User: An isoleucine on a strand of my target offers a binder both a greasy side chain and a backbone to pair with. The target is the epsilon subunit of ATP synthase F1 from the Patescibacteria group, possibly just one domain of it.

Target sequence: MNKLSLKIITIDKIAFEGEAIAVTVPAKDGLITVYANHTPLISVLSSGVISVKKENEEKTDFKISEGVLEVRQGSNVLVLTDKAEVLIKAS

Starting 72-residue minibinder: SEAARILEEFAARAMGVESGDPDLAPYILDANGRPVPIDPEQPEFQRILRILPRLLVKVEEQRLREERRRRQ

Backbone model:
Amino acid sequence: MNKLSLKIITIDKIAFEGEAIAVTVPAKDGLITVYANHTPLISVLSSGVISVKKENEEKTDFKISEGVLEVRQGSNVLVLTDKAEVLIKAS
Amino acid sequence: SEAARILEEFAARAMGVESGDPDLAPYILDANGRPVPIDPEQPEFQRILRILPRLLVKVEEQRLREERRRRQ
Repeated sequence: MNKLSLKIITIDKIAFEGEAIAVTVPAKDGLITVYANHTPLISVLSSGVISVKKENEEKTDFKISEGVLEVRQGSNVLVLTDKAEVLIKAS
Repeated sequence: SEAARILEEFAARAMGVESGDPDLAPYILDANGRPVPIDPEQPEFQRILRILPRLLVKVEEQRLREERRRRQ
């Protein structure tokens, strides 16, 4: 299963850096999901929740303010935002 | 900080798109979620150009606050 490289960058720290199977982000017109080999693009992100799906089906969610998504060649994904707070769930 | 450097590098790439040296992805999602070629006059690209400087100002404000505390 192909993986992408994701960085979630805030003004003061790298909130996430690692591999993922998929990342779902709040774009202006709704949620979009990026997998490995997604076509390169940039997009405005609305305030909302980014969900990072890992290899073992584990998900990590981040609450963000508005930001920017960049999908680069080679399955490199960058998110730039003011704040990113990890949402912790007990299940 | 590494995060500030990454932000600054992306902002520099975005501001250079009109120079013909596109170190950005070639497409941007429009208002309907369709990928279209980047045009500097697009509302979506203009929104990015407002977001990035705002983030950079906050980075600089944080640096100045930390520096002033250290002068005590």

How do they meet?

Reply: The structures and binding effects here are all computed estimates, untested by experiment. That isoleucine is the target's Ile42, whose backbone hydrogen-bonds with binder Tyr27 and Leu29. The binder's first helix lies over target Ile9, Val68 and Leu80, and its second runs from target Val44 to Ile11. Salt bridges reach target Glu66, Glu70, Arg72 and Asp82.

User: What happens when the binder takes Ala25→Met, Tyr27→Pro and Pro35→Leu?

Reply: Predicted affinity is higher, making this mutant the running best. In the loop before the first strand, Met25 packs against target Ile42, where alanine touched Pro40 and Leu41. Pro27 keeps the backbone hydrogen bond but gives up tyrosine's contact with target Leu41, which binder Pro26 and the second strand's new Leu35 now reach. Hydrophobic repacking may explain the gain, though no single substitution can be credited.

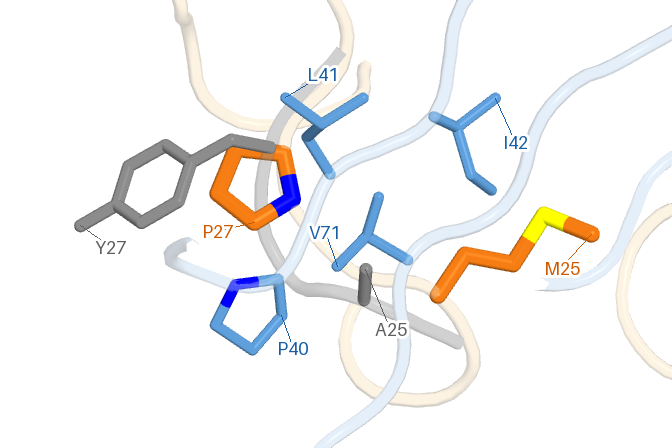
Tyr27→Pro and Ala25→Met near target Pro40, Leu41 and Ile42, with old side chains gray, new ones orange and target residues blue. These views use one predicted model apiece and draw its polar contacts as dashes; the text counts only contacts that most of the models share.

User: Building on that, what about Glu2→Phe and Ala31→Asp?

Reply: A large predicted loss, with no reliable bound arrangement. Glu2, on the first helix, rested against target Ile14, and loop residue Ala31 grazed target Asp29. An aspartate there might repel that acid, or the phenylalanine might disturb the helix's placement.

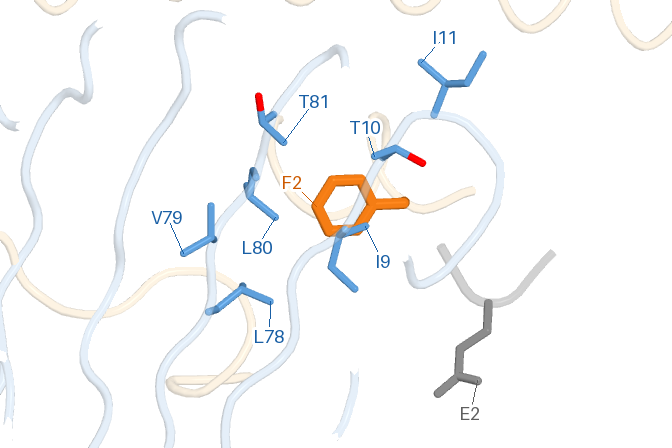
Glu2→Phe, overlaid on the earlier design's pose, near target Ile9, Ile11 and Leu80.

User: Leu29→Lys with Lys58→Val?

Reply: Predicted affinity is about the same, and the running best stays. On the first strand, Lys29 keeps the backbone bond to target Ile42 and packing with Ile32 and Ser43, but loses Leu41. On the second helix, Val58 still touches target Ile11 without lysine's salt bridge to Asp82, suggesting that bridge is dispensable.

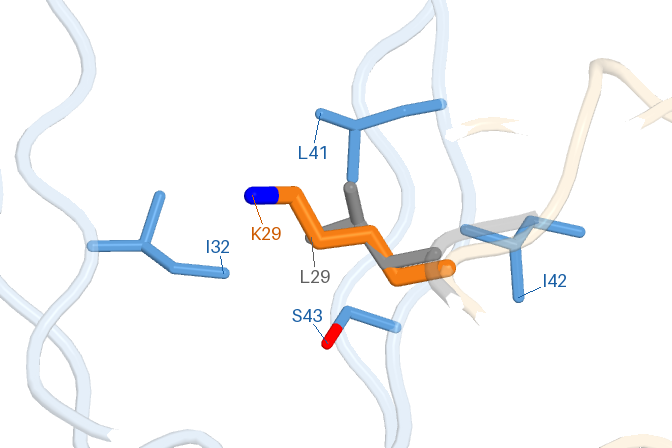
Leu29→Lys beside target Ile32, Leu41, Ile42 and Ser43.

User: How do Ile6→Tyr, Phe10→Leu and Gln62→Asp fare?

Reply: The mutant is far less likely to bind, by the model, which cannot place it convincingly. On the first helix, Ile6 packed against target Ile9 and Leu78, while Phe10 spanned Ile42, Val68, Glu70 and Leu80. Enlarging one and shrinking the other may spoil the fit. Asp62 also puts an acid where glutamine brushed target Asp12.

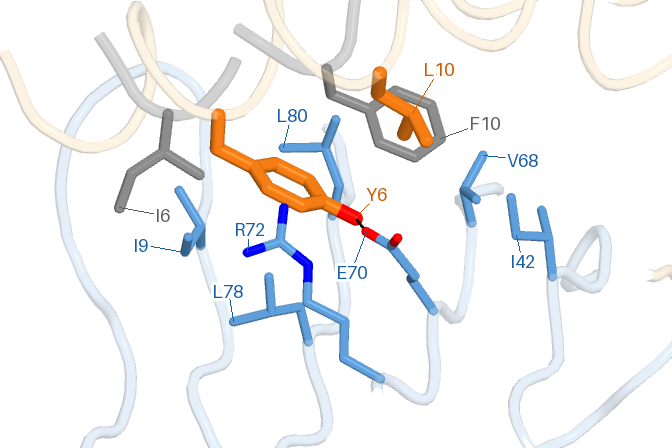
Ile6→Tyr and Phe10→Leu among target Ile9, Val68, Leu78 and Leu80.

User: And Leu29→Trp, Leu55→His and Lys58→His?

Reply: Predicted affinity is much lower, and no dependable complex emerges. Tryptophan may be too bulky where Leu29 met target Ile32, Leu41 and Ser43. The histidines replace second-helix residues that contacted target Asp82 and, for Lys58, Ile11, so the cause could lie in either region.

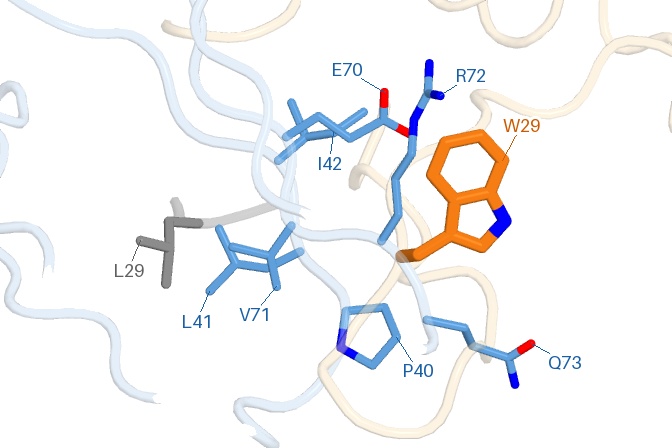
Leu29→Trp, superimposed on the earlier design's pose, near target Pro40, Leu41 and Ile42.

User: What comes of Ser1→Leu, Ile6→Phe and Glu44→Trp?

Reply: A steep predicted loss, again without a trustworthy pose. Binder Ser1 had no steady contact, and Glu44, on the second helix, only skimmed target Val44. Ile6 is the best-connected of the three, and this second failure with a ring there hints at limited room beside target Ile9 and Leu78.

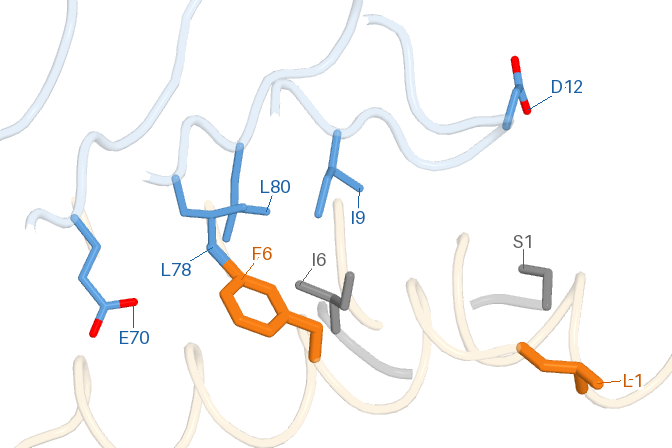
Ile6→Phe and Ser1→Leu, with target Ile9, Asp12, Leu78 and Leu80.

User: Leu35→Ile and Lys58→Glu?

Reply: The model shows essentially no change, so neither is kept. Ile35 packs on target Leu41 as leucine did, though binder Leu29 loses that contact. Glu58 still touches target Ile11 while giving up the Asp82 bridge. Tolerating a charge reversal suggests that position 58 needs no positive charge.

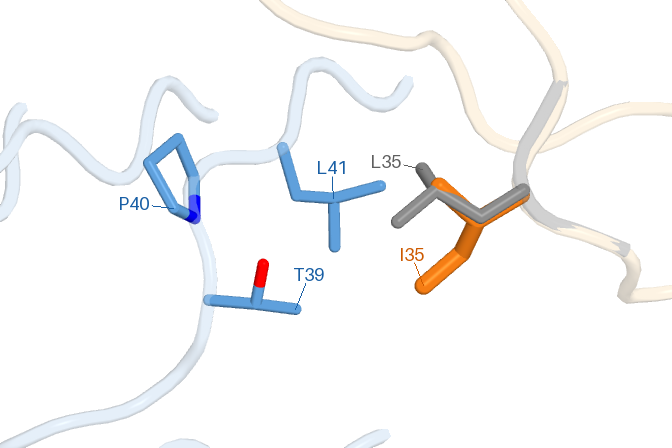
Leu35→Ile next to target Thr39, Pro40 and Leu41.

User: What about Ile48→Gln with Ile51→Leu?

Reply: Binding becomes far less likely, by the model, and the placement is uncertain. On the second helix, Ile48 covered target Val44 and Val68, and Ile51 met Glu66, Gly67 and Val68. A polar amide probably suits those valines poorly, though leucine's different branching could also matter.

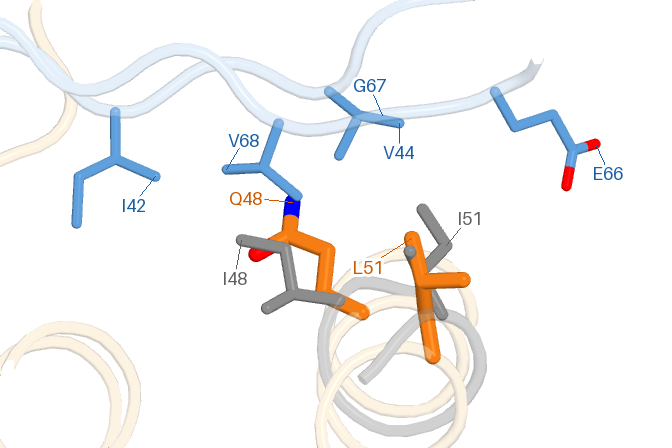
Ile48→Gln and Ile51→Leu facing target Val44, Glu66, Gly67 and Val68.

User: Arg13→His and Leu29→Met?

Reply: Predicted affinity falls sharply. Binder Arg13, on the first helix, bridged to target Glu70 despite lying near the like-charged Arg72. The shorter histidine loses the bridge and only grazes Arg72. Met29 keeps its backbone bond and target Ile32 but loses Leu41 and Ser43. Since Lys29 was tolerated, the missing bridge is the likelier cause.

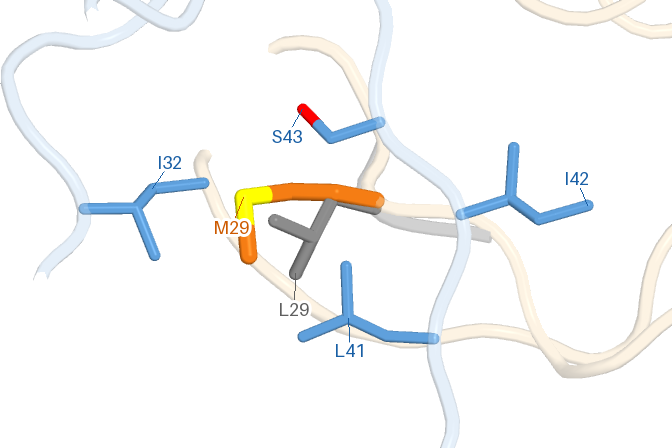
Leu29→Met alongside target Ile32, Leu41, Ile42 and Ser43.

User: How about Pro53→Gln, Gln62→Leu and Arg63→Glu?

Reply: This is a predicted gain, and all three enter the running best. Leu62 packs on target Ile11, where glutamine merely brushed Asp12, extending the second helix's hydrophobic face. Binder positions 53 and 63 have no steady target contact before or after. Removing a proline might stabilize the helix, so the credit remains unassigned.

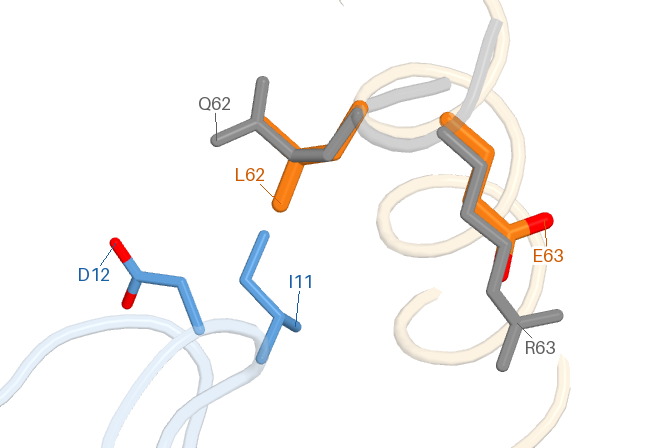
Gln62→Leu and Arg63→Glu, shown with target Ile11 and Asp12.

User: From there, Glu44→Pro, Leu55→Asp and Leu62→Pro?

Reply: Predicted affinity is far lower, with no credible docking. Leu55 lay against target Ile11, Thr81 and Asp82, where an aspartate would bring like charges together. The prolines, replacing a slight touch on target Val44 and the packing on Ile11, may also distort the second helix.

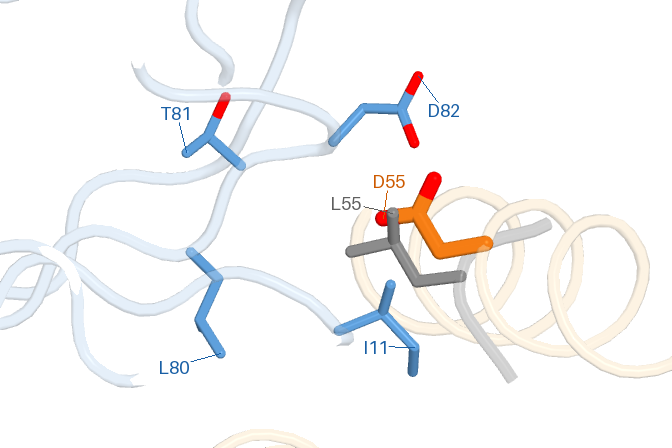
Leu55→Asp near target Ile11, Leu80, Thr81 and Asp82.

User: Met25→Trp, Ile48→Val and Leu55→Val?

Reply: The model gives a large loss. Trp25 still touches target Ile42, but binder Phe10 no longer does. Val48 keeps target Val68 and loses Val44, while Val55 keeps Asp82 and loses Ile11 and Thr81. A new bridge from binder Arg54 to target Asp82 apparently cannot offset the thinner packing.

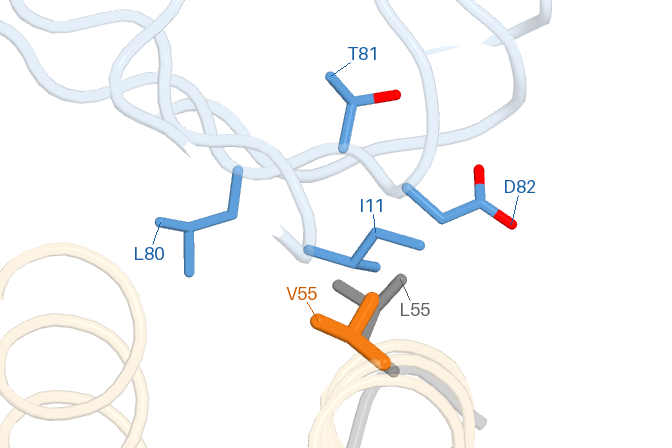
Leu55→Val by target Ile11, Leu80, Thr81 and Asp82.

User: What do Ile48→Asn and Leu62→Ile do?

Reply: They make binding much less likely, by the model, leaving no well-defined complex. Ile62 is a mild change at the contact with target Ile11. Asn48, like the earlier glutamine, puts an amide where isoleucine covered target Val44 and Val68, making it the stronger suspect.

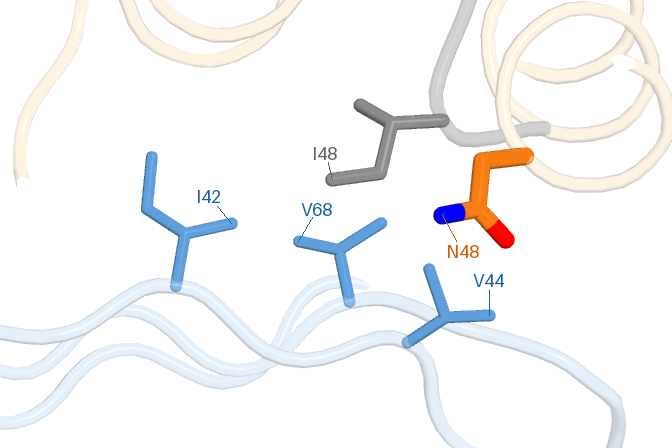
Ile48→Asn opposite target Ile42, Val44 and Val68.

User: Ala3→Phe, Glu44→Phe and Arg47→Lys?

Reply: A heavy predicted loss. Phe3 trades alanine's contact with target Lys13 for Ile9, Thr10 and Ile11, while binder Glu2 leaves target Ile14. Phe44 packs on target Val44. Lys47, on the second helix, keeps Val44 but loses the bridge to target Glu66 and nears the positive Lys28. The rings may gain their contacts by displacing the binder.

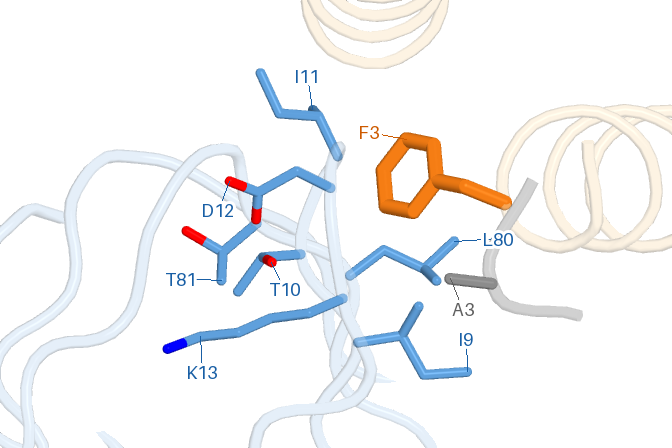
Ala3→Phe beside target Ile9, Thr10, Ile11 and Lys13.

User: And Leu7→Ile, Pro27→Gln and Gln42→Asn in the binder?

Reply: Predicted affinity drops a long way. On the first helix, Ile7 packs on target Ile9 and Ile11, where leucine had only grazed Leu80. Gln27 keeps the backbone bond, though binder Pro26 loses target Leu41, and the binder's loop position 42 still makes no steady contact. The contacts hardly explain the drop, but losing proline may loosen the loop.

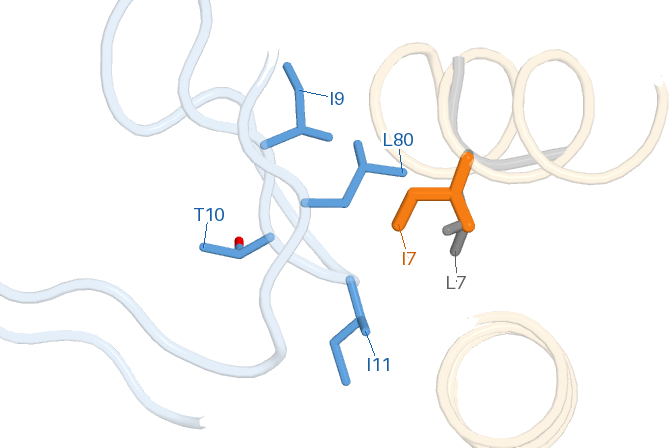
Leu7→Ile near target Ile9, Thr10, Ile11 and Leu80.

User: Leu7→Ile with Ile48→Val?

Reply: Predicted affinity is higher, and this pair joins the running best. Ile7 again reaches target Ile9 and Ile11. Val48 gives up target Val44 but stays nonpolar against Val68, and binder Arg54 adds a bridge to target Asp82. Both substitutions appeared in losing mutants, so those losses probably arose from their companions or the combinations.

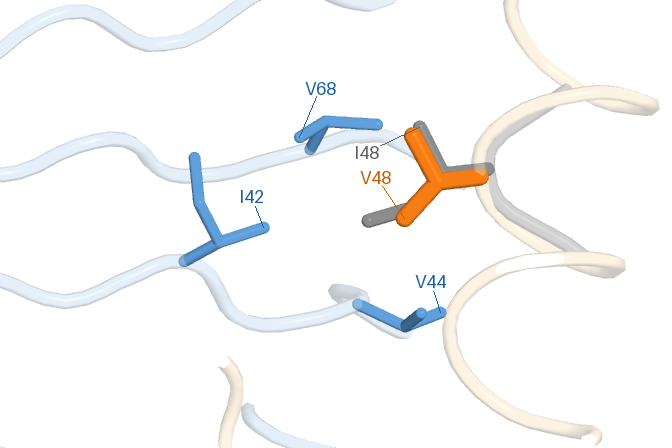
Ile48→Val with target Ile42, Val44 and Val68.

User: On that background, Pro27→Val, Arg54→Gln and Leu55→Pro?

Reply: The mutant is far less likely to bind, by the model. Val27 adds a backbone bond to target Pro40 and packing on Leu41. However, Gln54 loses the bridges to target Glu66 and Asp82, and Pro55 trades Leu80 and Asp82 for Ile11. Lost charge pairing and a proline within the helix plausibly outweigh the added contacts.

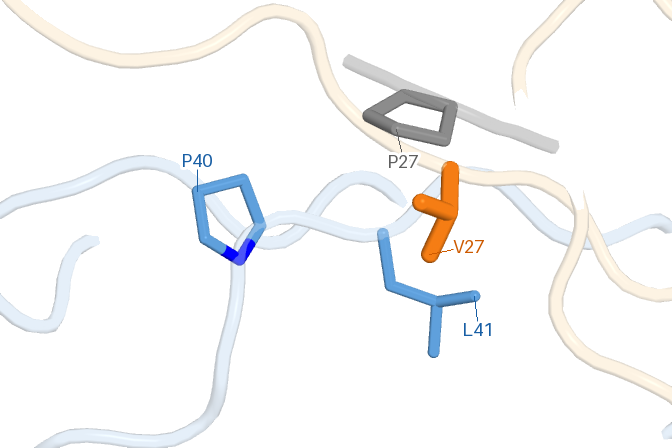
Pro27→Val next to target Pro40 and Leu41.

User: Met15→Arg, Asp39→Ser and Arg47→Lys?

Reply: The result is a predicted gain, and a new running best. Binder positions 15, on the first helix, and 39, in a loop, make no steady target contact either way. Here Lys47 preserves arginine's packing on target Val44 and its bridge to Glu66. The contacts do not explain the improvement.

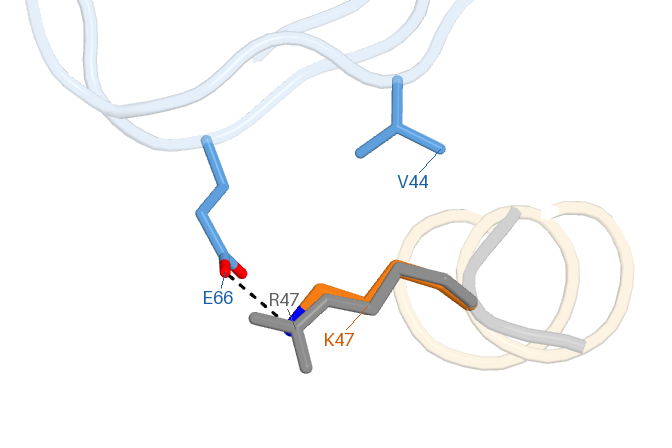
Arg47→Lys beside target Val44 and Glu66.

User: What about Ile6→Ser, Leu35→Glu and Val48→Ser?

Reply: Predicted affinity is much lower. Ser6 only skims target Ile9 and Leu80, where isoleucine packed on Ile9 and Leu78, and Ser48 scarcely reaches Val44 and Val68. Glu35 still touches target Leu41, and binder Glu2 gains a bridge to target Lys7. The small, polar serines probably leave both hydrophobic patches poorly covered.

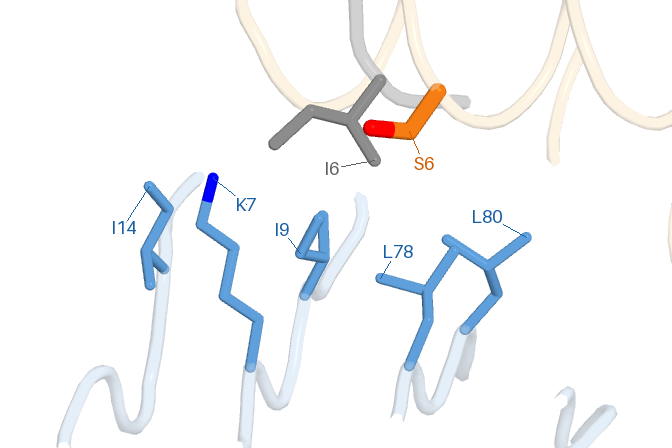
Ile6→Ser near target Lys7, Ile9, Leu78 and Leu80.

User: Which design is best overall, and what does this target want?

Reply: The best is the mutant that added Met15→Arg, Asp39→Ser and Arg47→Lys to the earlier gains. It has a confidently modelled interface and far higher predicted affinity than the start.

Its sequence: SEAARIIEEFAARARGVESGDPDLMPPILDANGRLVPISPEQPEFQKVLRILQRLLVKVEELELREERRRRQ

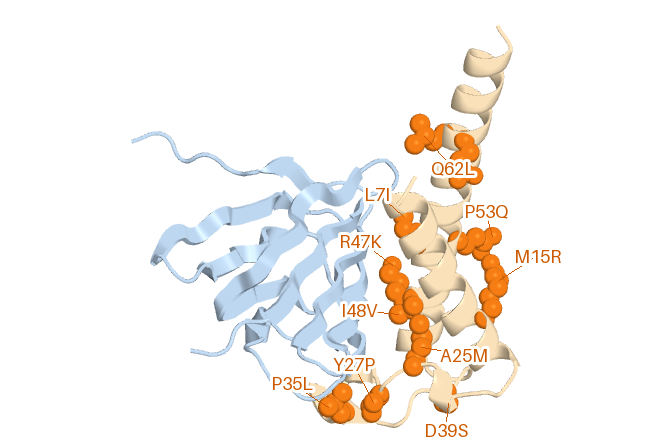
The final complex, with the target pale blue, the binder pale orange and side chains that differ from the start as orange spheres.

The predictions favor backbone pairing from binder positions 27 and 29 to target Ile42, with proline at 27 and an aliphatic residue at 35 against target Leu41. On the first helix, they favor isoleucines at 6 and 7 over target Ile9, with Phe10 spanning target Ile42, Val68 and Leu80. On the second, they favor valine or isoleucine at 48 and Ile51 against target Val68, then leucines at 55 and 62 toward target Ile11 and Asp12.

Positive side chains at binder positions 13, 47 and 54 suit target Glu70, Glu66 and Asp82, while the charge at 58 appears optional. Although the evidence comes from combined substitutions, the predictions argue against polar residues at 48, rings or serine at 6, replacing Leu55, and new prolines in the second helix.